# Mutations in a minibinder against a bacterial VapC toxin

The target is a VapC family toxin from a bacterial type II toxin-antitoxin system: MRPMVVDCSVTTGWVLISQSDDYTDAVRDRMATTRAFVPGIWLYEAANVLLQAEKRKIITREDSTEFFQIVKNLPLEIVQKNDGEWSELLLWLAKTHQMTVYDTAYLHLAMDRGYPLATRDKKMASAARLAGVPIFQP

The starting design is a 76-residue helical minibinder: GKEEMKRFEEKVKEFLEYLAEEGDDLTEEEIVEYMKKLVAGADLSKRKKIILALVLVAKIQEFVQRRDARRAEEKQ

In silico complex, binder last:
């Protein structure tokens, strides 16, 4: 089974009911038989999503704790080390596709590893297609 | 609630027993399909079903890794 890089908006669907759909379910289910990868920025993005959802009373602190405990047991690997390299490609991708550098981190990881990208974001998917990165389709 | 958590735990146990009894003879796809059916049929809130599926995905991954390691050793 081919590994994949997973966009934060997909992992959001595993904790926020309003963000859950057939696509986020399919990515979750694929992880039963393959490994998934996220860039280091994912941890901060996920934590911020949970913090904002708690402030809006969509979830409780207990829900957030439960989610992170479950994620620790998932085959989801955080790629935190880039050996100190700054990539001009990140800047180029962000500018070319009008994406934040944070969003392009997912595309860059997928390009670097040669893995498909799981995303619902149309802008990120379009950028991936132009870069030769397949999009996970269930 | 406490009643829902008990039902949640019973579904996890049911799935683990299924893997122990049948899993060696099933494809990964068949195991995942059983998980999906078990989650869909559970008497749990939508949120607890999402959580159950995540927990079971982790259990399947662990099971498949152990089964693959056993099969690799048996071929040597």
């Amino acid at each position: 089974m081919r590994p994949m890089v997973v966009d934060c908006s997909v992992t959001t669907g595993w904790v926020l009911i309003s963000q859950s759909d057939d696509y986020t379910d399919a990515v979750r289910d694929r992880m039963a038989t393959t490994r998934a990868f996220v860039p280091g920025i994912w941890l901060y993005e996920a934590a911020n999503v949970l913090l904002q959802a708690e402030k809006r009373k969509i979830i409780t602190r207990e829900d957030s704790t439960e989610f992170f405990q479950i994620v620790k047991n998932l085959p989801l690997e955080i790629v935190q080390k880039n050996d100190g390299e700054w990539s001009e490609l990140l800047l180029w991708l962000a500018k070319t596709h009008q994406m934040t550098v944070y969003d392009t981190a997912y595309l860059h990881l997928a390009m670097d590893r040669g893995y498909p990208l799981a995303t619902r974001d149309k802008k990120m998917a379009s950028a991936a297609r132009l870069a030769g990165v397949p999009i996970f389709q269930p | 609630g406490k009643e829902e958590m008990k039902r949640f735990e019973e579904k996890v146990k049911e799935f683990l027993e299924y893997l122990a009894e049948e899993g060696d003879d099933l494809t990964e796809e068949e195991i995942v399909e059983y998980m999906k059916k078990l989650v869909a049929g559970a008497d749990l809130s939508k949120r607890k079903k999402i959580i159950l599926a995540l927990v079971l995905v982790a259990k399947i991954q662990e099971f498949v890794q152990r089964r693959d390691a056993r099969r690799a050793e048996e071929k040597q």

The target site is largely helical, with nonpolar residues such as Trp14, Ala32, Ile70 and Leu74 alongside charged Arg28, Asp29 and Glu66. The binder meets it with its third helix and part of its second. All structures and binding outcomes here are computed, and none has been measured. Each candidate mutates the best design so far, initially the starting design, and is compared with it.

Candidate 1. Glutamine 61 to leucine: a much worse binder, by prediction. On the third helix, Gln61 touches target Ala32 and Pro75 and hydrogen-bonds to the Thr34 backbone. Leucine retains only Pro75, and its inability to form that bond probably contributes to the loss.

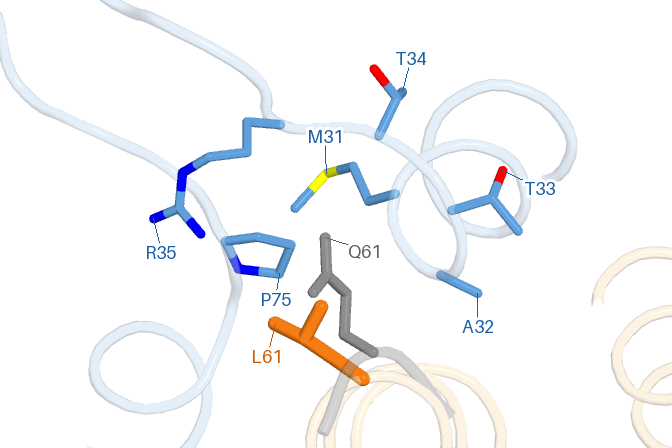
Glutamine 61 to leucine near target Ala32, Thr34 and Pro75, with the old side chain gray, the new one orange and target residues blue. In every panel, a dashed line is a polar contact in that particular model; only those that persist from model to model count as bonds in the text.

Candidate 2. The predicted outcome of methionine 35 to arginine is a large loss of binding. Met35, on the second helix, rests against target Asp29. Arginine forms a salt bridge there but also approaches target Arg28, and binder Gln61 loses its backbone hydrogen bond. Repulsion between the arginines may outweigh the new pairing.

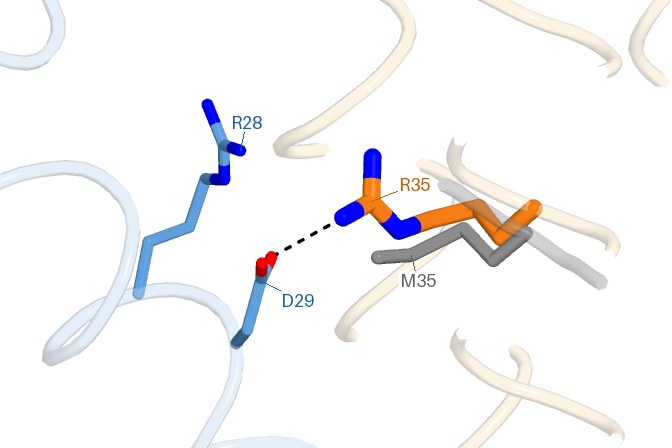
Methionine 35 to arginine, with target Arg28 and Asp29.

Candidate 3. For the isoleucine 51 to asparagine variant, modelled binding is on par with the best design so far. Ile51, on the third helix, contacts target Glu66 and Ile70. Asparagine still touches Ile70 and hydrogen-bonds to Glu66, which may offset its smaller nonpolar surface.

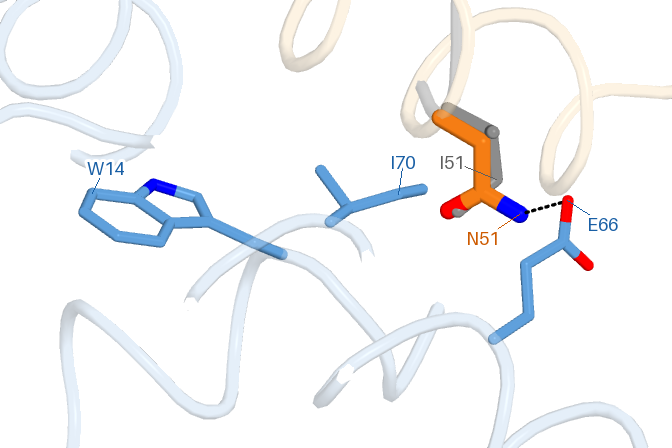
Isoleucine 51 to asparagine, with target Trp14, Glu66 and Ile70.

Candidate 4. Isoleucine 60 to phenylalanine: a far weaker predicted binder. The ring extends this third-helix contact from target Ala32 to Thr33. However, binder Leu54 loses target Leu74, which binder Val57 picks up, and the Gln61 hydrogen bond disappears. The added bulk seems to shift the helix.

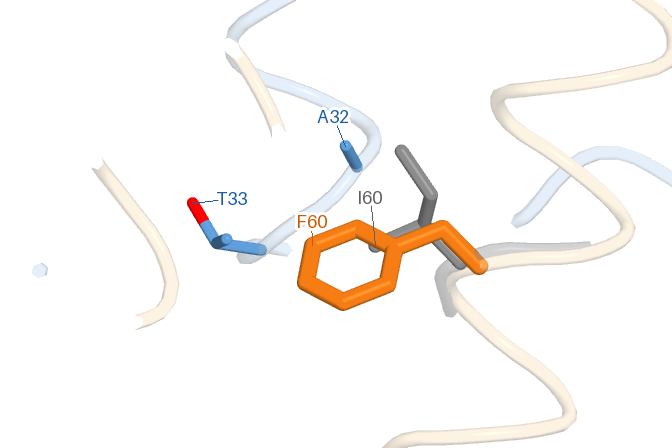
Isoleucine 60 to phenylalanine, with target Ala32 and Thr33.

Candidate 5. The computed outcome of leucine 54 to phenylalanine is a large drop in binding. Leu54, midway along the third helix, nestles among target Trp14, Arg28, Ile70 and Leu74. Phenylalanine loses Ile70, as does binder Val55, and binder Arg47 loses its hydrogen bond to the target Val15 backbone. The ring apparently fits this hollow poorly.

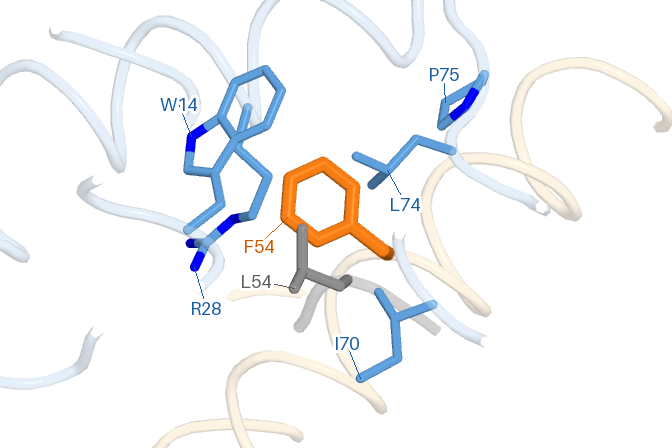
Leucine 54 to phenylalanine, with target Trp14, Arg28, Ile70 and Leu74.

Candidate 6. With isoleucine 50 to valine, expected binding matches that of the best design so far. Both side chains touch target Trp14 from the third helix, so the extra carbon of isoleucine appears to add little.

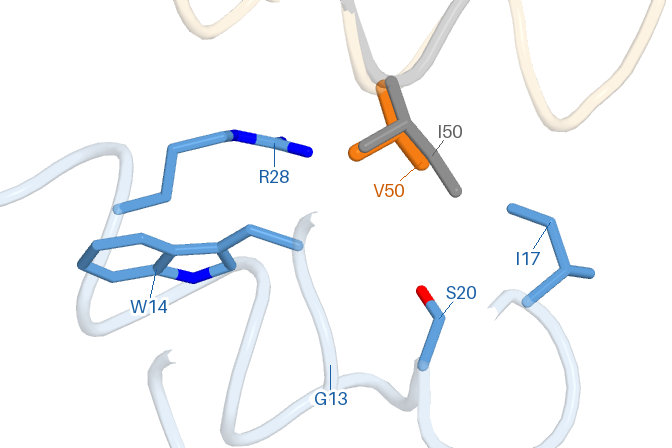
Isoleucine 50 to valine, with target Trp14, Ile17 and Ser20.

Candidate 7. Glutamate 28 to glutamine: a worse binder in the prediction. This second-helix residue lies against target Thr33 in either form. The mutation removes a negative charge, but the contacts do not explain the loss.

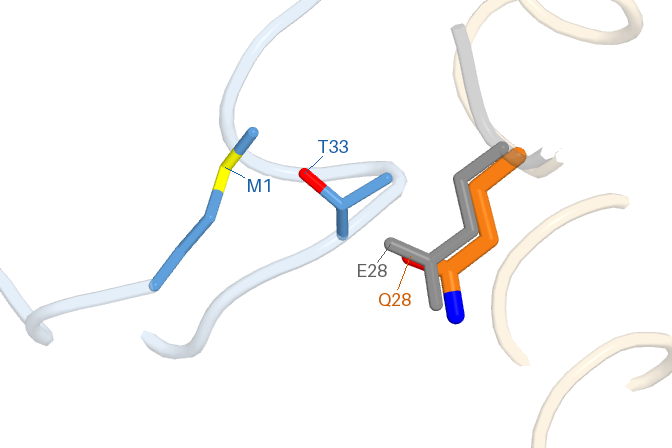
Glutamate 28 to glutamine, with target Met1 and Thr33.

Candidate 8. The modelled outcome of valine 32 to aspartate is a severe loss of binding. From the second helix, Val32 only grazes target Asp29, Ala32 and Thr33. The variant cannot be placed reliably on the target, so its contacts are unknown. A negative charge beside Asp29 is a plausible cause.

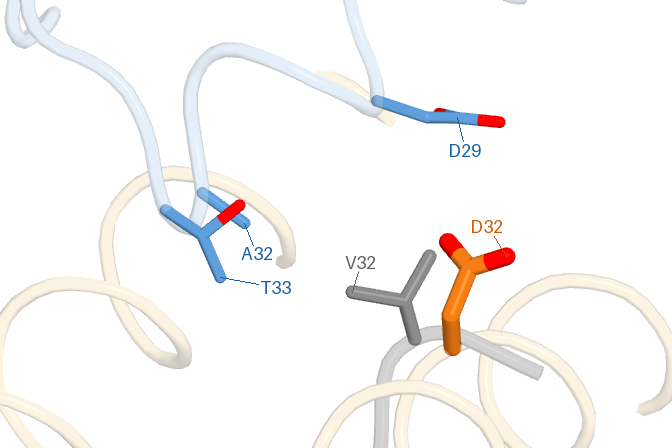
Valine 32 to aspartate, with target Asp29, Ala32 and Thr33.

Candidate 9. The glutamine 61 to histidine variant has stronger predicted binding than the best design so far. Histidine preserves glutamine's contacts, rests against target Thr34 and adds a hydrogen bond to the target Met31 backbone. Elsewhere, binder Lys36 forms a salt bridge with target Asp29, and binder Ile50 reaches target Ile17. Unlike leucine, the ring offers polar nitrogens as well as a packing surface, which likely suits this exposed backbone. His61 is carried forward.

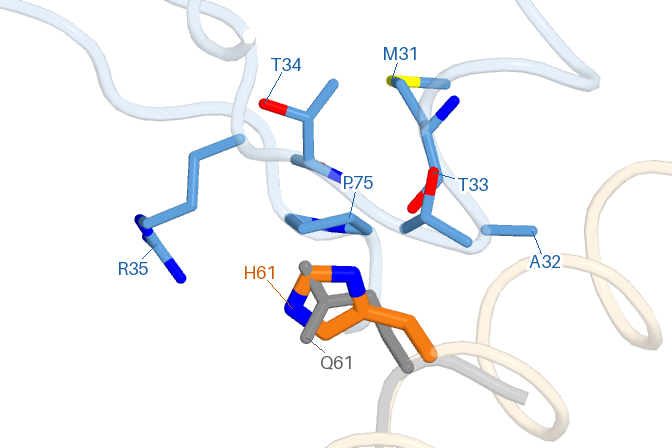
Glutamine 61 to histidine, with target Met31, Ala32, Thr34 and Pro75.

Candidate 10. Leucine 54 to glutamate: a much poorer binder, as computed. Glutamate touches target Trp14, Arg28 and Ile70 but loses Leu74 and gains no salt bridge with Arg28. Burying a charge in a mostly nonpolar hollow is probably costly.

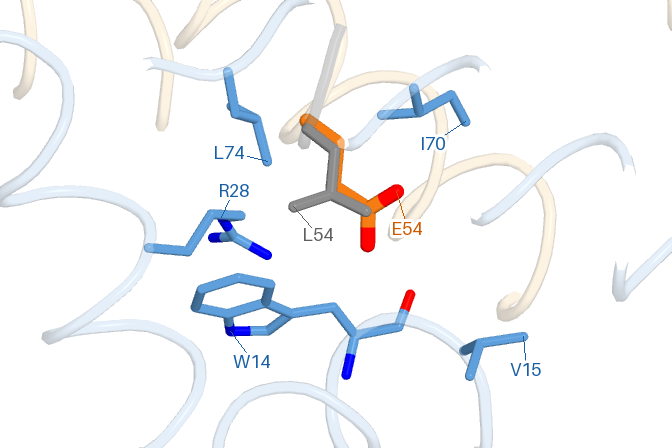
Leucine 54 to glutamate, with target Trp14, Arg28, Ile70 and Leu74.

Candidate 11. The expected outcome of valine 57 to aspartate is a steep fall in binding. Val57, on the third helix, sits against target Arg28, Met31 and Ala32. The variant yields no dependable bound arrangement. Aspartate would presumably have to shed water against a largely nonpolar surface, with target Asp29 nearby.

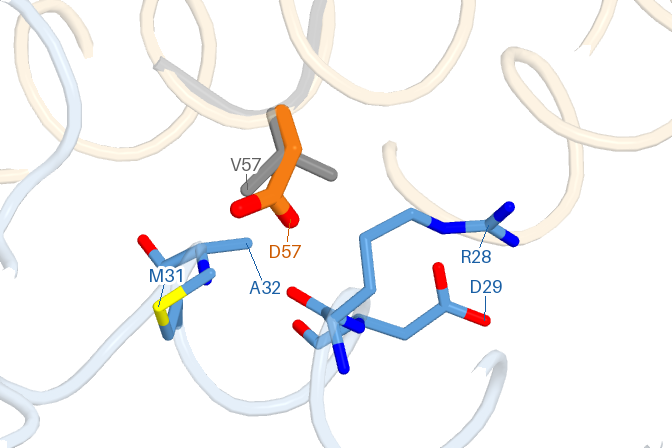
Valine 57 to aspartate, overlaid on the earlier design's pose, with target Arg28, Asp29, Met31 and Ala32.

Candidate 12. For isoleucine 50 to leucine, modelled binding is stronger than that of the best design so far. Leucine keeps target Trp14 and Ile17 and adds Val15 and Ser20. Binder Ile51 also gains target Val15, and binder Leu54 gains target Phe67. Leucine branches farther from the backbone than isoleucine or valine, which may let it cover more of this patch. Leu50 is carried forward with His61.

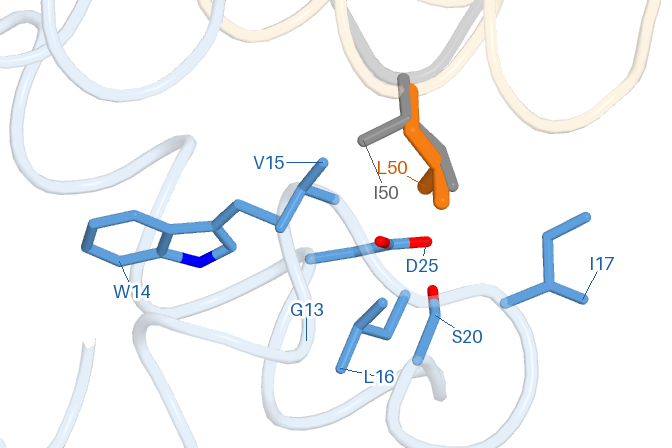
Isoleucine 50 to leucine, with target Trp14, Val15, Ile17 and Ser20.

Candidate 13. Isoleucine 51 to valine: no real change in predicted binding. Valine retains target Glu66 but loses Val15 and Ile70. Binder Arg47 trades its contacts with target Ile58 and Ile59 for a salt bridge to Glu66, possibly compensating. As with asparagine, the position appears tolerant, and Ile51 stays.

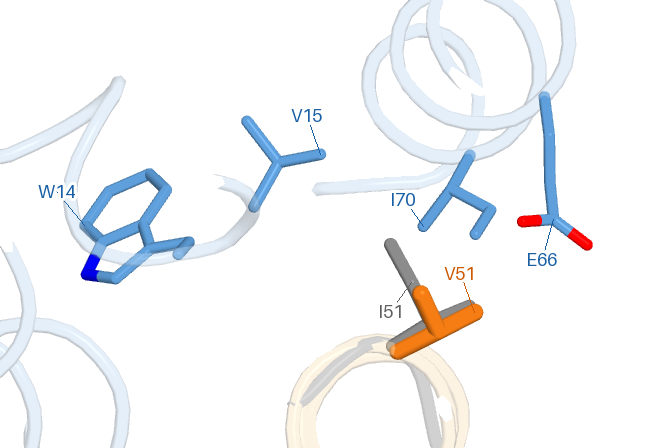
Isoleucine 51 to valine, with target Val15, Glu66 and Ile70.

Candidate 14. The computed outcome of aspartate 25 to glycine is essentially unchanged binding. Neither residue at this position on the binder's first helix makes a lasting contact with the target, which likely explains the indifference.

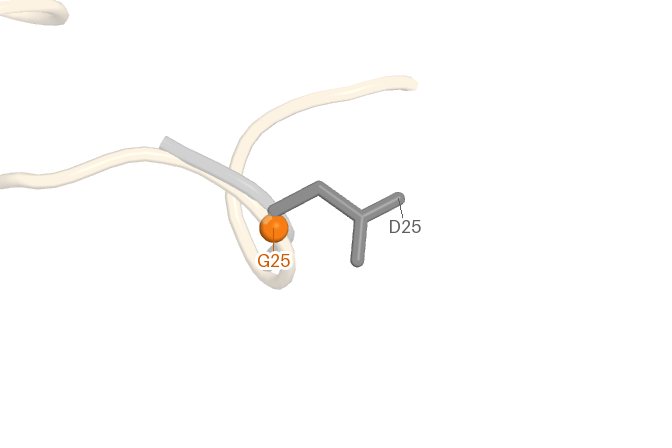
Aspartate 25 to glycine, with no target residue close enough to draw.

Candidate 15. The alanine 53 to leucine variant is expected to bind about as well as the best design so far. Both residues touch only target Arg28 from the third helix, so the added bulk finds no new partner. Binder His61 regains a hydrogen bond to the target Thr34 backbone, absent from the best design so far, without evident benefit. Ala53 stays.

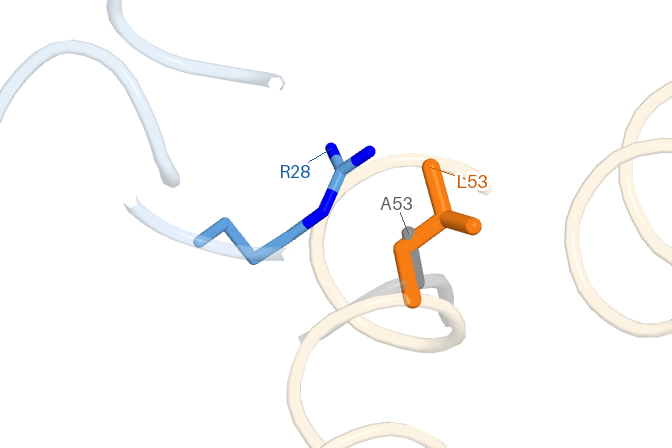
Alanine 53 to leucine, with target Arg28.

Candidate 16. Leucine 54 to tyrosine: a worse predicted binder. Tyrosine hydrogen-bonds to target Trp14 and keeps Arg28 and Leu74, but loses Phe67 and Ile70. Binder Lys46 also leaves target Ile17. Like phenylalanine and glutamate, tyrosine fails to touch Ile70 and Leu74 together, suggesting that leucine's shape matters along with its nonpolar character.

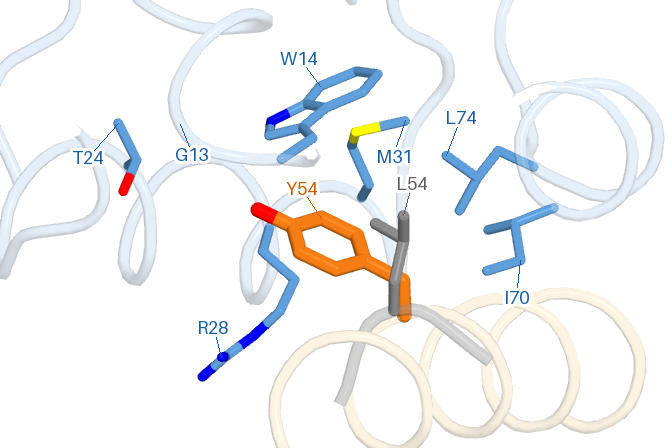
Leucine 54 to tyrosine, with target Trp14, Arg28, Ile70 and Leu74.

The best design overall is candidate 12, which carries His61 and Leu50: GKEEMKRFEEKVKEFLEYLAEEGDDLTEEEIVEYMKKLVAGADLSKRKKLILALVLVAKIHEFVQRRDARRAEEKQ

Its interface is modelled with confidence, and its predicted binding is far stronger than that of the starting design.

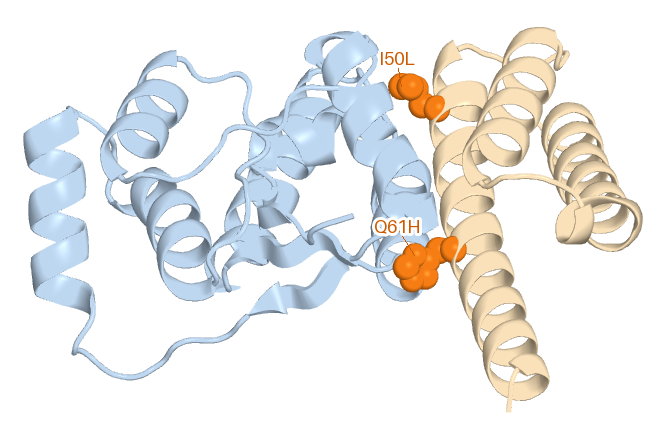
The final complex, with the target pale blue, the binder pale orange and side chains that differ from the start as orange spheres.

Against this target, the predictions favor a helix with a closely fitted aliphatic face. On the binder, that means leucine at 50 for the target's Trp14 to Ser20 stretch, leucine at 54 among target Trp14, Phe67, Ile70 and Leu74, and valine at 57 against target Met31 and Ala32. Position 61 does best with histidine, which can both pack near target Pro75 and hydrogen-bond to the backbone around Met31.

Around this face, binder Lys36 and Lys48 pair with target Asp29 and Glu66, and binder Arg47 bonds to the target Ile58 backbone, although none of these is mutated directly. Binder positions 25, 51 and 53 tolerate the substitutions tried, while 28 prefers glutamate to glutamine. The predictions argue against aromatic rings at binder positions 54 and 60, acidic side chains at 32, 54 and 57, leucine at 61, and arginine at 35, where it comes close to the target's own Arg28.